Biochemist: The target is a CUB domain of human cubilin.

Target sequence: CGGNVYIHDADSAGYVTSPNHPHNYPPHADCIWILAAPPETRIQLQFEDRFDIEVTPNCTSNYLELRDGVDSDAPILSKFCGTSLPSSQWSSGEVMYLRFRSDNSPTHVGFKAKYSIA

Starting minibinder sequence: LRRLLRLLRRLLRMFGEYGHKFDLFMWWVRWFIRELEMAEASGGGEAERELRRVKRITRRLIRLMMRYLKKHHPRAYRRLRRIFRRIIREASQ

Computed backbone of the complex, before any changes:
Amino acid sequence: CGGNVYIHDADSAGYVTSPNHPHNYPPHADCIWILAAPPETRIQLQFEDRFDIEVTPNCTSNYLELRDGVDSDAPILSKFCGTSLPSSQWSSGEVMYLRFRSDNSPTHVGFKAKYSIA
Amino acid sequence: LRRLLRLLRRLLRMFGEYGHKFDLFMWWVRWFIRELEMAEASGGGEAERELRRVKRITRRLIRLMMRYLKKHHPRAYRRLRRIFRRIIREASQ
Repeated sequence: CGGNVYIHDADSAGYVTSPNHPHNYPPHADCIWILAAPPETRIQLQFEDRFDIEVTPNCTSNYLELRDGVDSDAPILSKFCGTSLPSSQWSSGEVMYLRFRSDNSPTHVGFKAKYSIA
Repeated sequence: LRRLLRLLRRLLRMFGEYGHKFDLFMWWVRWFIRELEMAEASGGGEAERELRRVKRITRRLIRLMMRYLKKHHPRAYRRLRRIFRRIIREASQ
């Protein structure tokens, strides 16, 4: 799971999902994606269908984390767990970092997110 | 412009020596090369304006690459810092 996703133009929209989607994600997942777009564009991430990631306090053990940059030191955009479908997320520039983590807690459907550029 | 393109192509080759580690940066460097070549082909005042735009973007993203490498891949940074500085200098002309 994870890897670099290169969004070449407006017609290159696609999806990133938790592993096994639409089936439950596995325990002990640690997936990192780097979404990259052409210079001078921004990345939009829109969540679809069900969102369900095991709840822990402050989403510490099971989460989808988004950052505005290329690595885990980049400014955090959002961190999600639970069952509420997140609103659309935007990078400030041409990269967005995503990390999905799960532990040995019960698993759920996870997430499905559409990436596109503007 | 020819000198800048030669440096960018050299940077691509040097990144390639690290396998897939710098695929994102290689993707952007290919973008710089493509855009610079397209801007040159436009001709006239539009070409000059486009070249300035692409050079500005090139400088910005090369500096991002330098910061990232200095922090996360210091051995690669030490090897690549000279060509990064040369690219920035050429893109400033």

All structures and binding effects here are computed predictions, with no experimental test behind them.

What does the swap I57L do in the binder's third helix?

Structural biologist: Predicted affinity rises. Ile57 rests against the target's Glu40, while leucine reaches both Glu40 and Pro39. Elsewhere, binder Trp27 gains a hydrogen bond to target His8, and binder Trp31 and Arg53 settle against target Pro38 and Glu40, respectively. Leucine's different branching may seat the binder more snugly on this loop. This variant becomes the baseline.

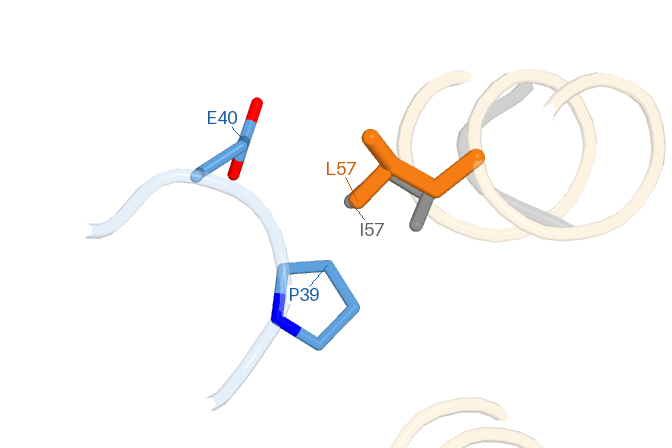
I57L beside target Pro39 and Glu40, with the old side chain in gray, the new one in orange and target residues in blue. In every panel, a dashed line is a polar contact in that particular model; the text follows the consensus of the predictions, so the two can differ.

Biochemist: What about reversing a charge in the second helix with K21D?

Structural biologist: Predicted affinity is essentially unchanged. Neither lysine nor aspartate makes a lasting contact with the target, which probably explains why the charge matters so little. The baseline keeps Lys21.

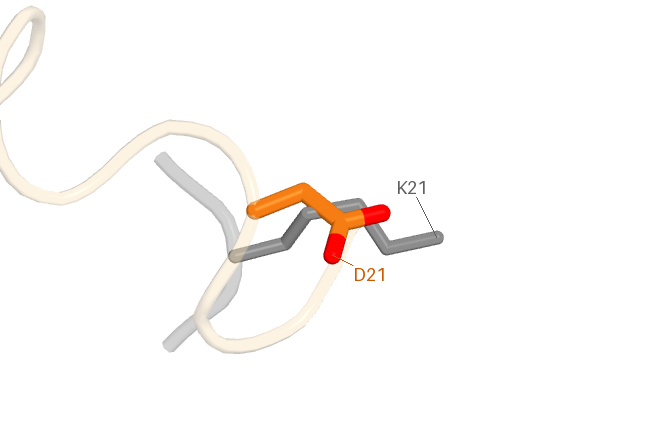
K21D, with no target residue near enough to draw.

Biochemist: And W27F, in the same helix?

Structural biologist: Predicted affinity holds about level. Binder Trp27 lies against the target's Tyr6, His8, Ala36, Ala37 and Pro38. Phenylalanine gives up Pro38 and the hydrogen bond to His8 but preserves the remaining packing, so a smaller aromatic ring seems sufficient. The baseline stays as it is.

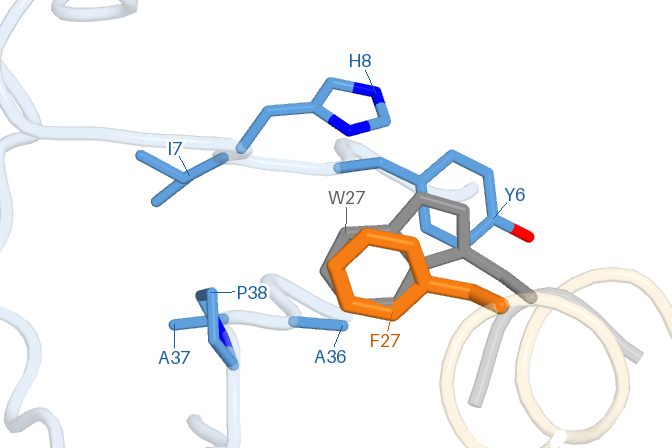
W27F among target Tyr6, His8, Ala36, Ala37 and Pro38.

Biochemist: How do R60K and Y68I fare together in the third helix?

Structural biologist: The pair is expected to reduce affinity. Binder Arg60 forms a salt bridge with target Glu94, whereas lysine, despite its matching charge, finds no stable partner. Isoleucine preserves the contact that binder Tyr68 makes with target Val70. The lost bridge is the likelier cause, though this variant cannot separate the swaps. Neither is kept.

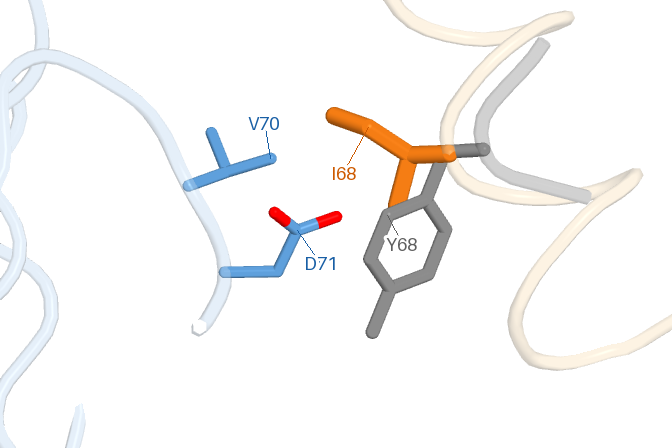
Y68I near target Val70 and Asp71.

Biochemist: What happens with F32L in the second helix?

Structural biologist: Predicted affinity increases. Binder Phe32 only grazes target Pro39, leucine has no persistent target contact, and binder Trp27 loses its hydrogen bond to target His8. These contacts don't explain the gain. The baseline now carries I57L and F32L.

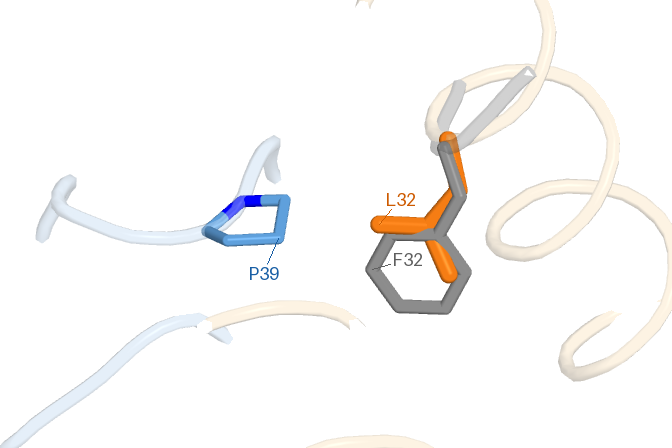
F32L near target Pro39.

Biochemist: Does R79K, in the fourth helix, change anything?

Structural biologist: Predicted affinity stays much the same. The swap preserves the positive charge, and neither side chain engages the target consistently. Arg79 remains in the baseline.

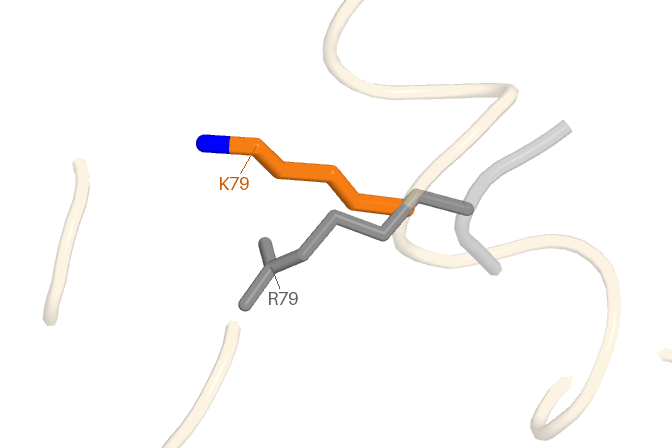
R79K, with no target residue within drawing distance.

Biochemist: What does R60L do?

Structural biologist: Predicted affinity falls. Leucine cannot replace the salt bridge from binder Arg60 to target Glu94, and it picks up no regular packing in exchange. Since lysine also loses that bridge, I infer that arginine's reach and broad guanidinium group matter along with its charge. Arg60 stays.

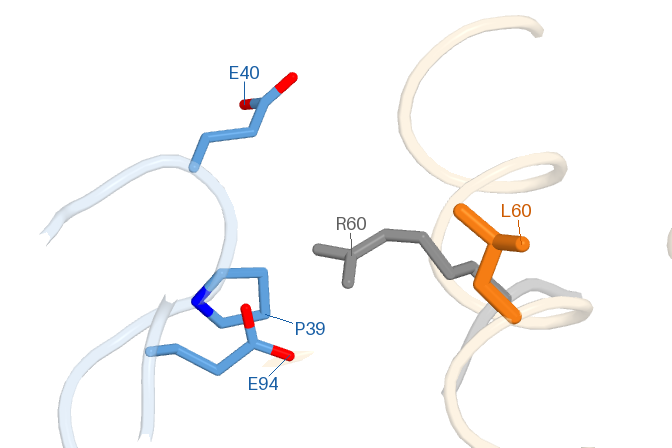
R60L with target Pro39, Glu40 and Glu94.

Biochemist: How about D23Y in the second helix?

Structural biologist: Predicted affinity decreases. Binder Asp23 just brushes Asn4 and Tyr6 on a target strand, while the new tyrosine leans against Tyr6. That added packing doesn't account for the decline. Aspartate might help through its charge or by stabilizing the start of the helix, but that is conjecture. The swap is dropped.

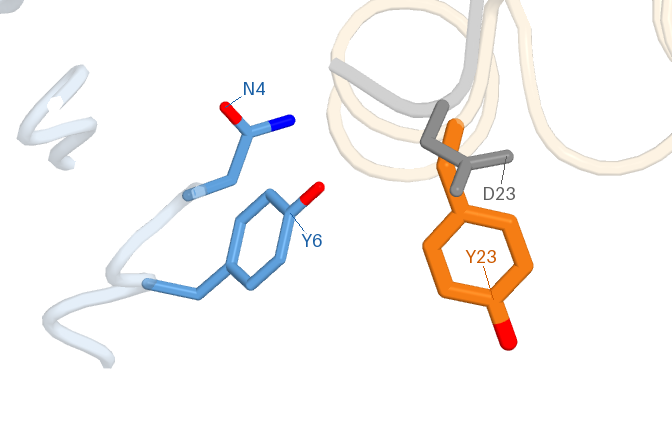
D23Y beside target Asn4 and Tyr6.

Biochemist: What comes of combining R53Q and H72E in the third helix?

Structural biologist: Predicted affinity falls sharply. In the baseline, binder Arg53 makes a salt bridge with target Glu40, and binder His72 rests on target Asp71 and hydrogen-bonds to it. The variant cannot be placed reliably on the target, so its contacts are unknown. Removing a positive charge near one carboxylate and adding a negative charge near another could both hurt. Neither swap goes forward.

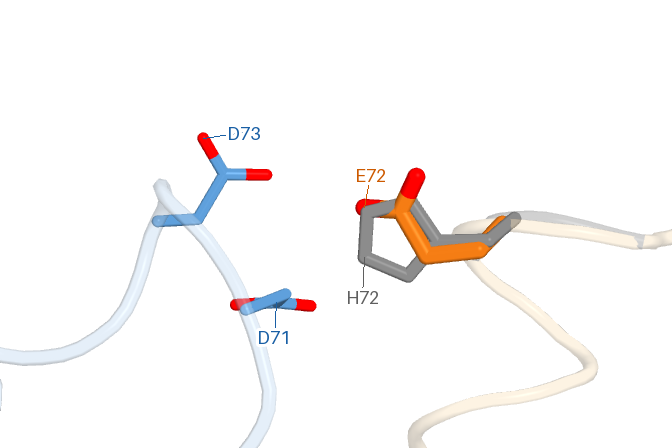
H72E near target Asp71 and Asp73, with the variant superimposed on the baseline's pose.

Biochemist: And exchanging aromatics in the second helix with W31Y?

Structural biologist: That is expected to reduce affinity. Tyrosine still meets the target's Pro38 and Pro39, as tryptophan does. However, binder Trp28 loses its hydrogen bond to the backbone of target Ala37, even as binder Leu64 gains contact with target Val70. Proline rings stack well on aromatic faces, and the broader indole may hold this loop in better register. The baseline retains Trp31.

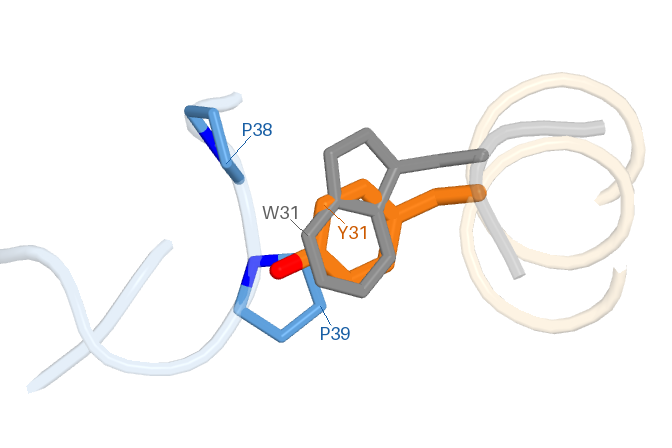
W31Y against target Pro38 and Pro39.

Biochemist: What about M38K, farther along that helix?

Structural biologist: There is no appreciable shift in predicted affinity. Binder Met38 has no sustained contact with the target, and the added charge of lysine finds no partner either. The swap isn't adopted.

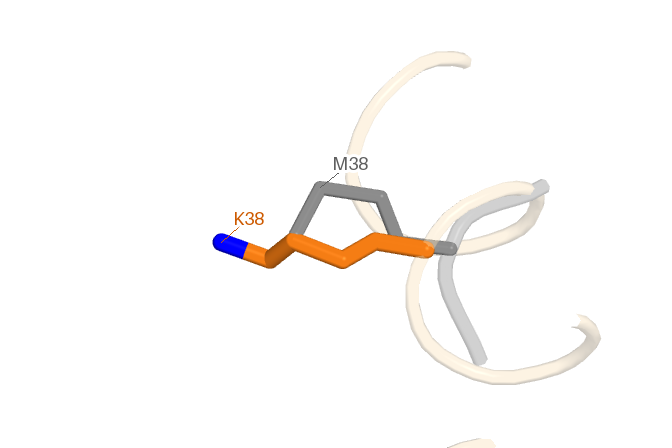
M38K, with no target residue close enough to show.

Biochemist: How does L61H fare in the third helix?

Structural biologist: Predicted affinity decreases. Binder Leu61 sits against target Pro39, and histidine keeps that contact while adding a hydrogen bond to target Glu94. One possible reading is that stripping water from a polar ring costs more than the new bond repays. Leu61 is retained.

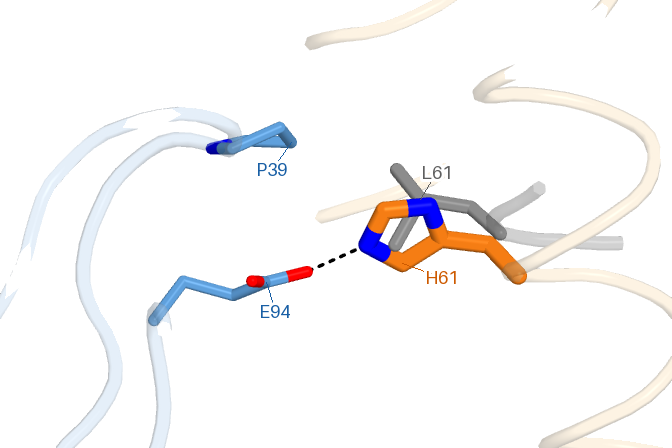
L61H with target Pro39 and Glu94.

Biochemist: What does L24P do in the second helix?

Structural biologist: It is expected to reduce affinity greatly. The backbone of binder Leu24 hydrogen-bonds to target Tyr6; proline touches target Asn4 and Tyr6 but lacks that bond. Binder Trp27, Trp31 and His72 also lose interactions with target Ala36, Pro38 and Asp71, respectively, although binder Trp28 gains target Ala36 and binder Leu64 gains target Val70. Proline has no amide hydrogen and constrains the backbone, which may shift the whole interface. The baseline is unchanged.

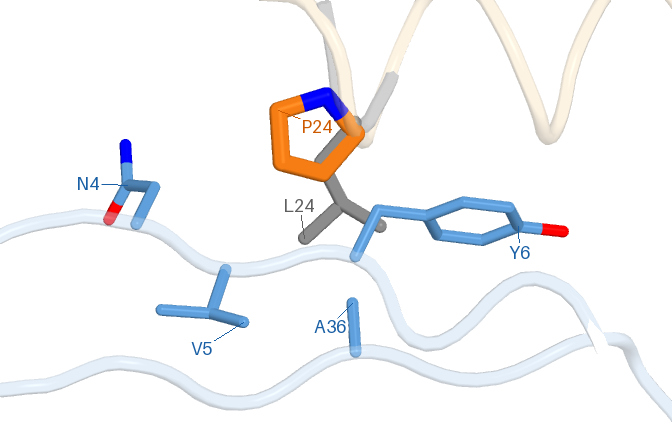
L24P near target Asn4, Val5, Tyr6 and Ala36, with the old binder superimposed on the new pose.

Biochemist: And K71A in the third helix?

Structural biologist: Predicted affinity falls. Binder Lys71 lies along target Asp73 and forms a salt bridge with it. Alanine, short and uncharged, does neither, suggesting that this acidic loop favors a long, positive partner. Lys71 stays.

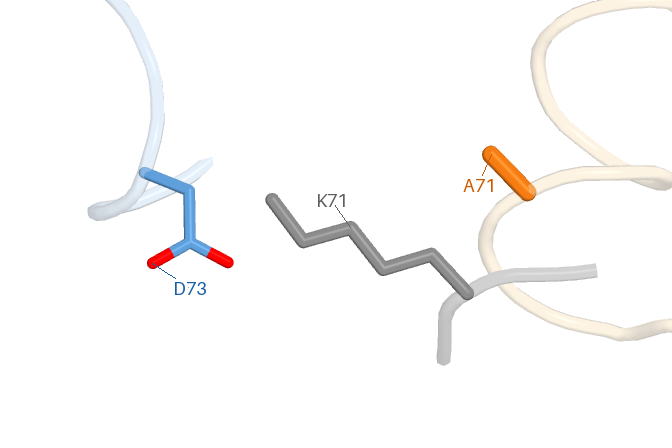
K71A opposite target Asp73.

Biochemist: What happens when the neighboring swaps D23L and L24F come together?

Structural biologist: Predicted affinity decreases steeply. Binder position 23 remains at the fringe, with leucine just skimming target Tyr6. Binder Phe24 preserves the backbone hydrogen bond to Tyr6 and spreads over the target's Asn4, Tyr6, Ile34 and Val70, while binder Trp27 regains its bond to target His8. The richer contacts leave the loss unexplained, and this pair alone can't show which swap is responsible. Both are discarded.

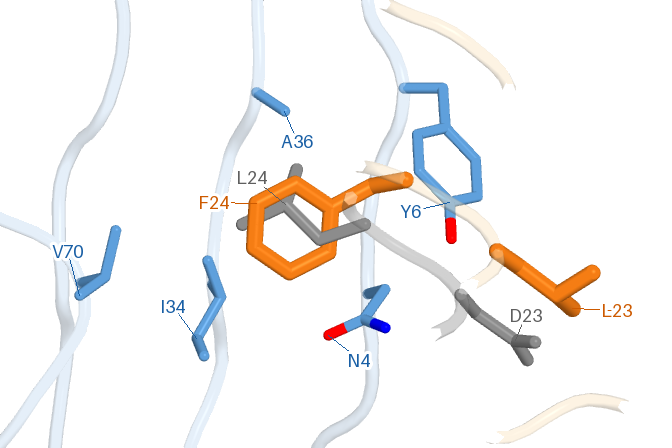
D23L and L24F with target Asn4, Tyr6, Ile34, Ala36 and Val70.

Biochemist: What about W27F together with L57I, which restores the starting isoleucine?

Structural biologist: This combination is expected to enhance affinity. Binder Phe27 covers target Tyr6, His8, Ala36 and Ala37, giving up Pro38, and binder Ile57 meets target Pro39 and Glu40 just as leucine does. Binder Trp28 gains contact with Pro39 as binder Leu61 loses it, and binder Lys71 adds a salt bridge to target Asp71.

On earlier baselines, W27F is neutral and leucine is preferred at 57, so these effects seem to depend on the surrounding sequence, and neither swap earns the credit alone. Both join F32L in the new baseline.

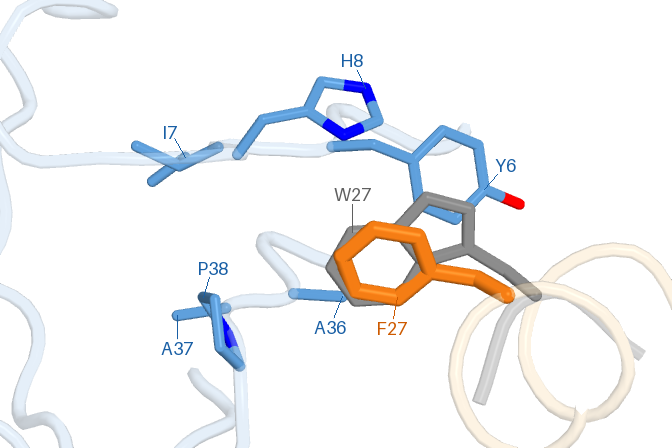
W27F alongside target Tyr6, His8, Ala36, Ala37 and Pro38.

Biochemist: How does a variant with W28F and R53Y compare?

Structural biologist: Its predicted affinity falls. Phenylalanine keeps binder Trp28's packing against target Pro39, Glu94 and Val95, but has no ring NH to bond with the backbone of target Ala37. Tyrosine replaces binder Arg53's salt bridge to target Glu40 with a glancing touch. Binder Arg60 now pairs with Glu40 and binder Leu61 returns to Pro39, apparently without compensating. Either lost polar interaction could matter, and neither swap is kept.

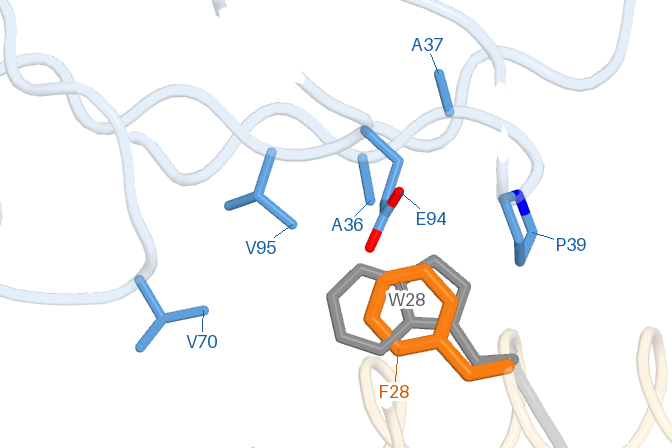
W28F among target Ala37, Pro39, Glu94 and Val95.

Biochemist: And D23K with W31A?

Structural biologist: Predicted affinity falls a long way. At binder position 23, lysine hardly reaches target Tyr6, much like aspartate. Binder Ala31 still touches target Pro39 but loses Pro38. Binder Trp28 also leaves Pro39, and binder Lys71 loses its bridge to target Asp71, although binder Phe27 and Leu61 pick up Pro38 and Pro39, respectively. Removing the large indole is a plausible cause, but the charge reversal may contribute. The baseline stands.

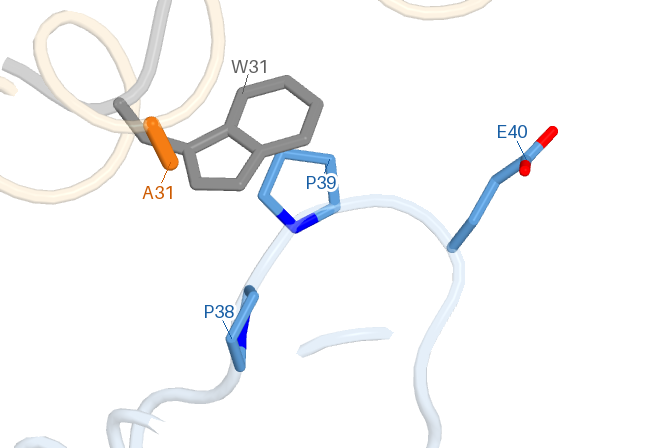
W31A beside target Pro38, Pro39 and Glu40.

Biochemist: What does L24F do by itself?

Structural biologist: Predicted affinity decreases. Leucine and phenylalanine both lie against target Tyr6 and make the backbone hydrogen bond to it, so the contacts offer no clear reason. The rigid ring may fit this strand less comfortably, which would also agree with the result for D23L plus L24F. The binder keeps Leu24.

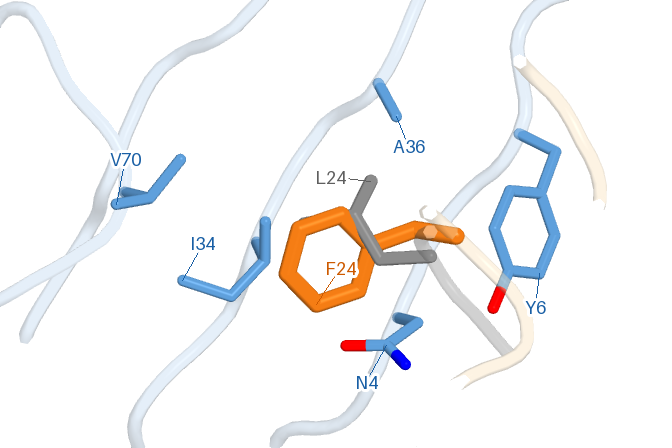
L24F near target Asn4, Tyr6, Ile34, Ala36 and Val70.

Biochemist: Which design comes out best overall?

Structural biologist: The one carrying W27F and F32L, with position 57 back at isoleucine. Its predicted affinity is far above that of the starting binder.

Final sequence: LRRLLRLLRRLLRMFGEYGHKFDLFMFWVRWLIRELEMAEASGGGEAERELRRVKRITRRLIRLMMRYLKKHHPRAYRRLRRIFRRIIREASQ

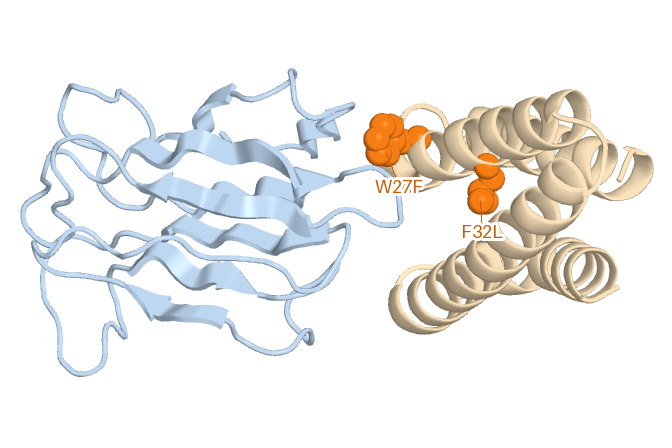
The whole final complex, with the target in pale blue, the binder in pale orange and the side chains changed by W27F and F32L as orange spheres.

Biochemist: So what does this target want from a binder?

Structural biologist: The predictions favor a nonpolar, largely aromatic face on the binder's second helix. Its Leu24 meets target Tyr6 through both packing and a backbone hydrogen bond, and its Phe27 covers the patch around target His8 and Ala36, where tryptophan also fits. Binder Trp28 combines packing with a hydrogen bond to the backbone of target Ala37, while binder Trp31 offers a broad face to target Pro38 and Pro39. Leucine is favored over phenylalanine at binder position 32, for reasons the contacts don't reveal.

On the third helix, they favor partners for the target's acidic loops: binder Arg53 for Glu40, Arg60 for Glu94, Lys71 for Asp71 and Asp73, and His72 for Asp71. Binder position 57 suits a branched aliphatic side chain against target Pro39 and Glu40, with the choice of leucine or isoleucine depending on context, and binder Tyr68 rests on target Val70.

The predictions argue against giving up those salt bridges, shrinking binder Trp31, or placing proline or phenylalanine at binder position 24, tyrosine at 23 or histidine at 61. The swaps at binder positions 21, 38 and 79 make little difference. Extra contacts alone are a poor guide, since several variants gain packing or a hydrogen bond while their predicted affinity falls.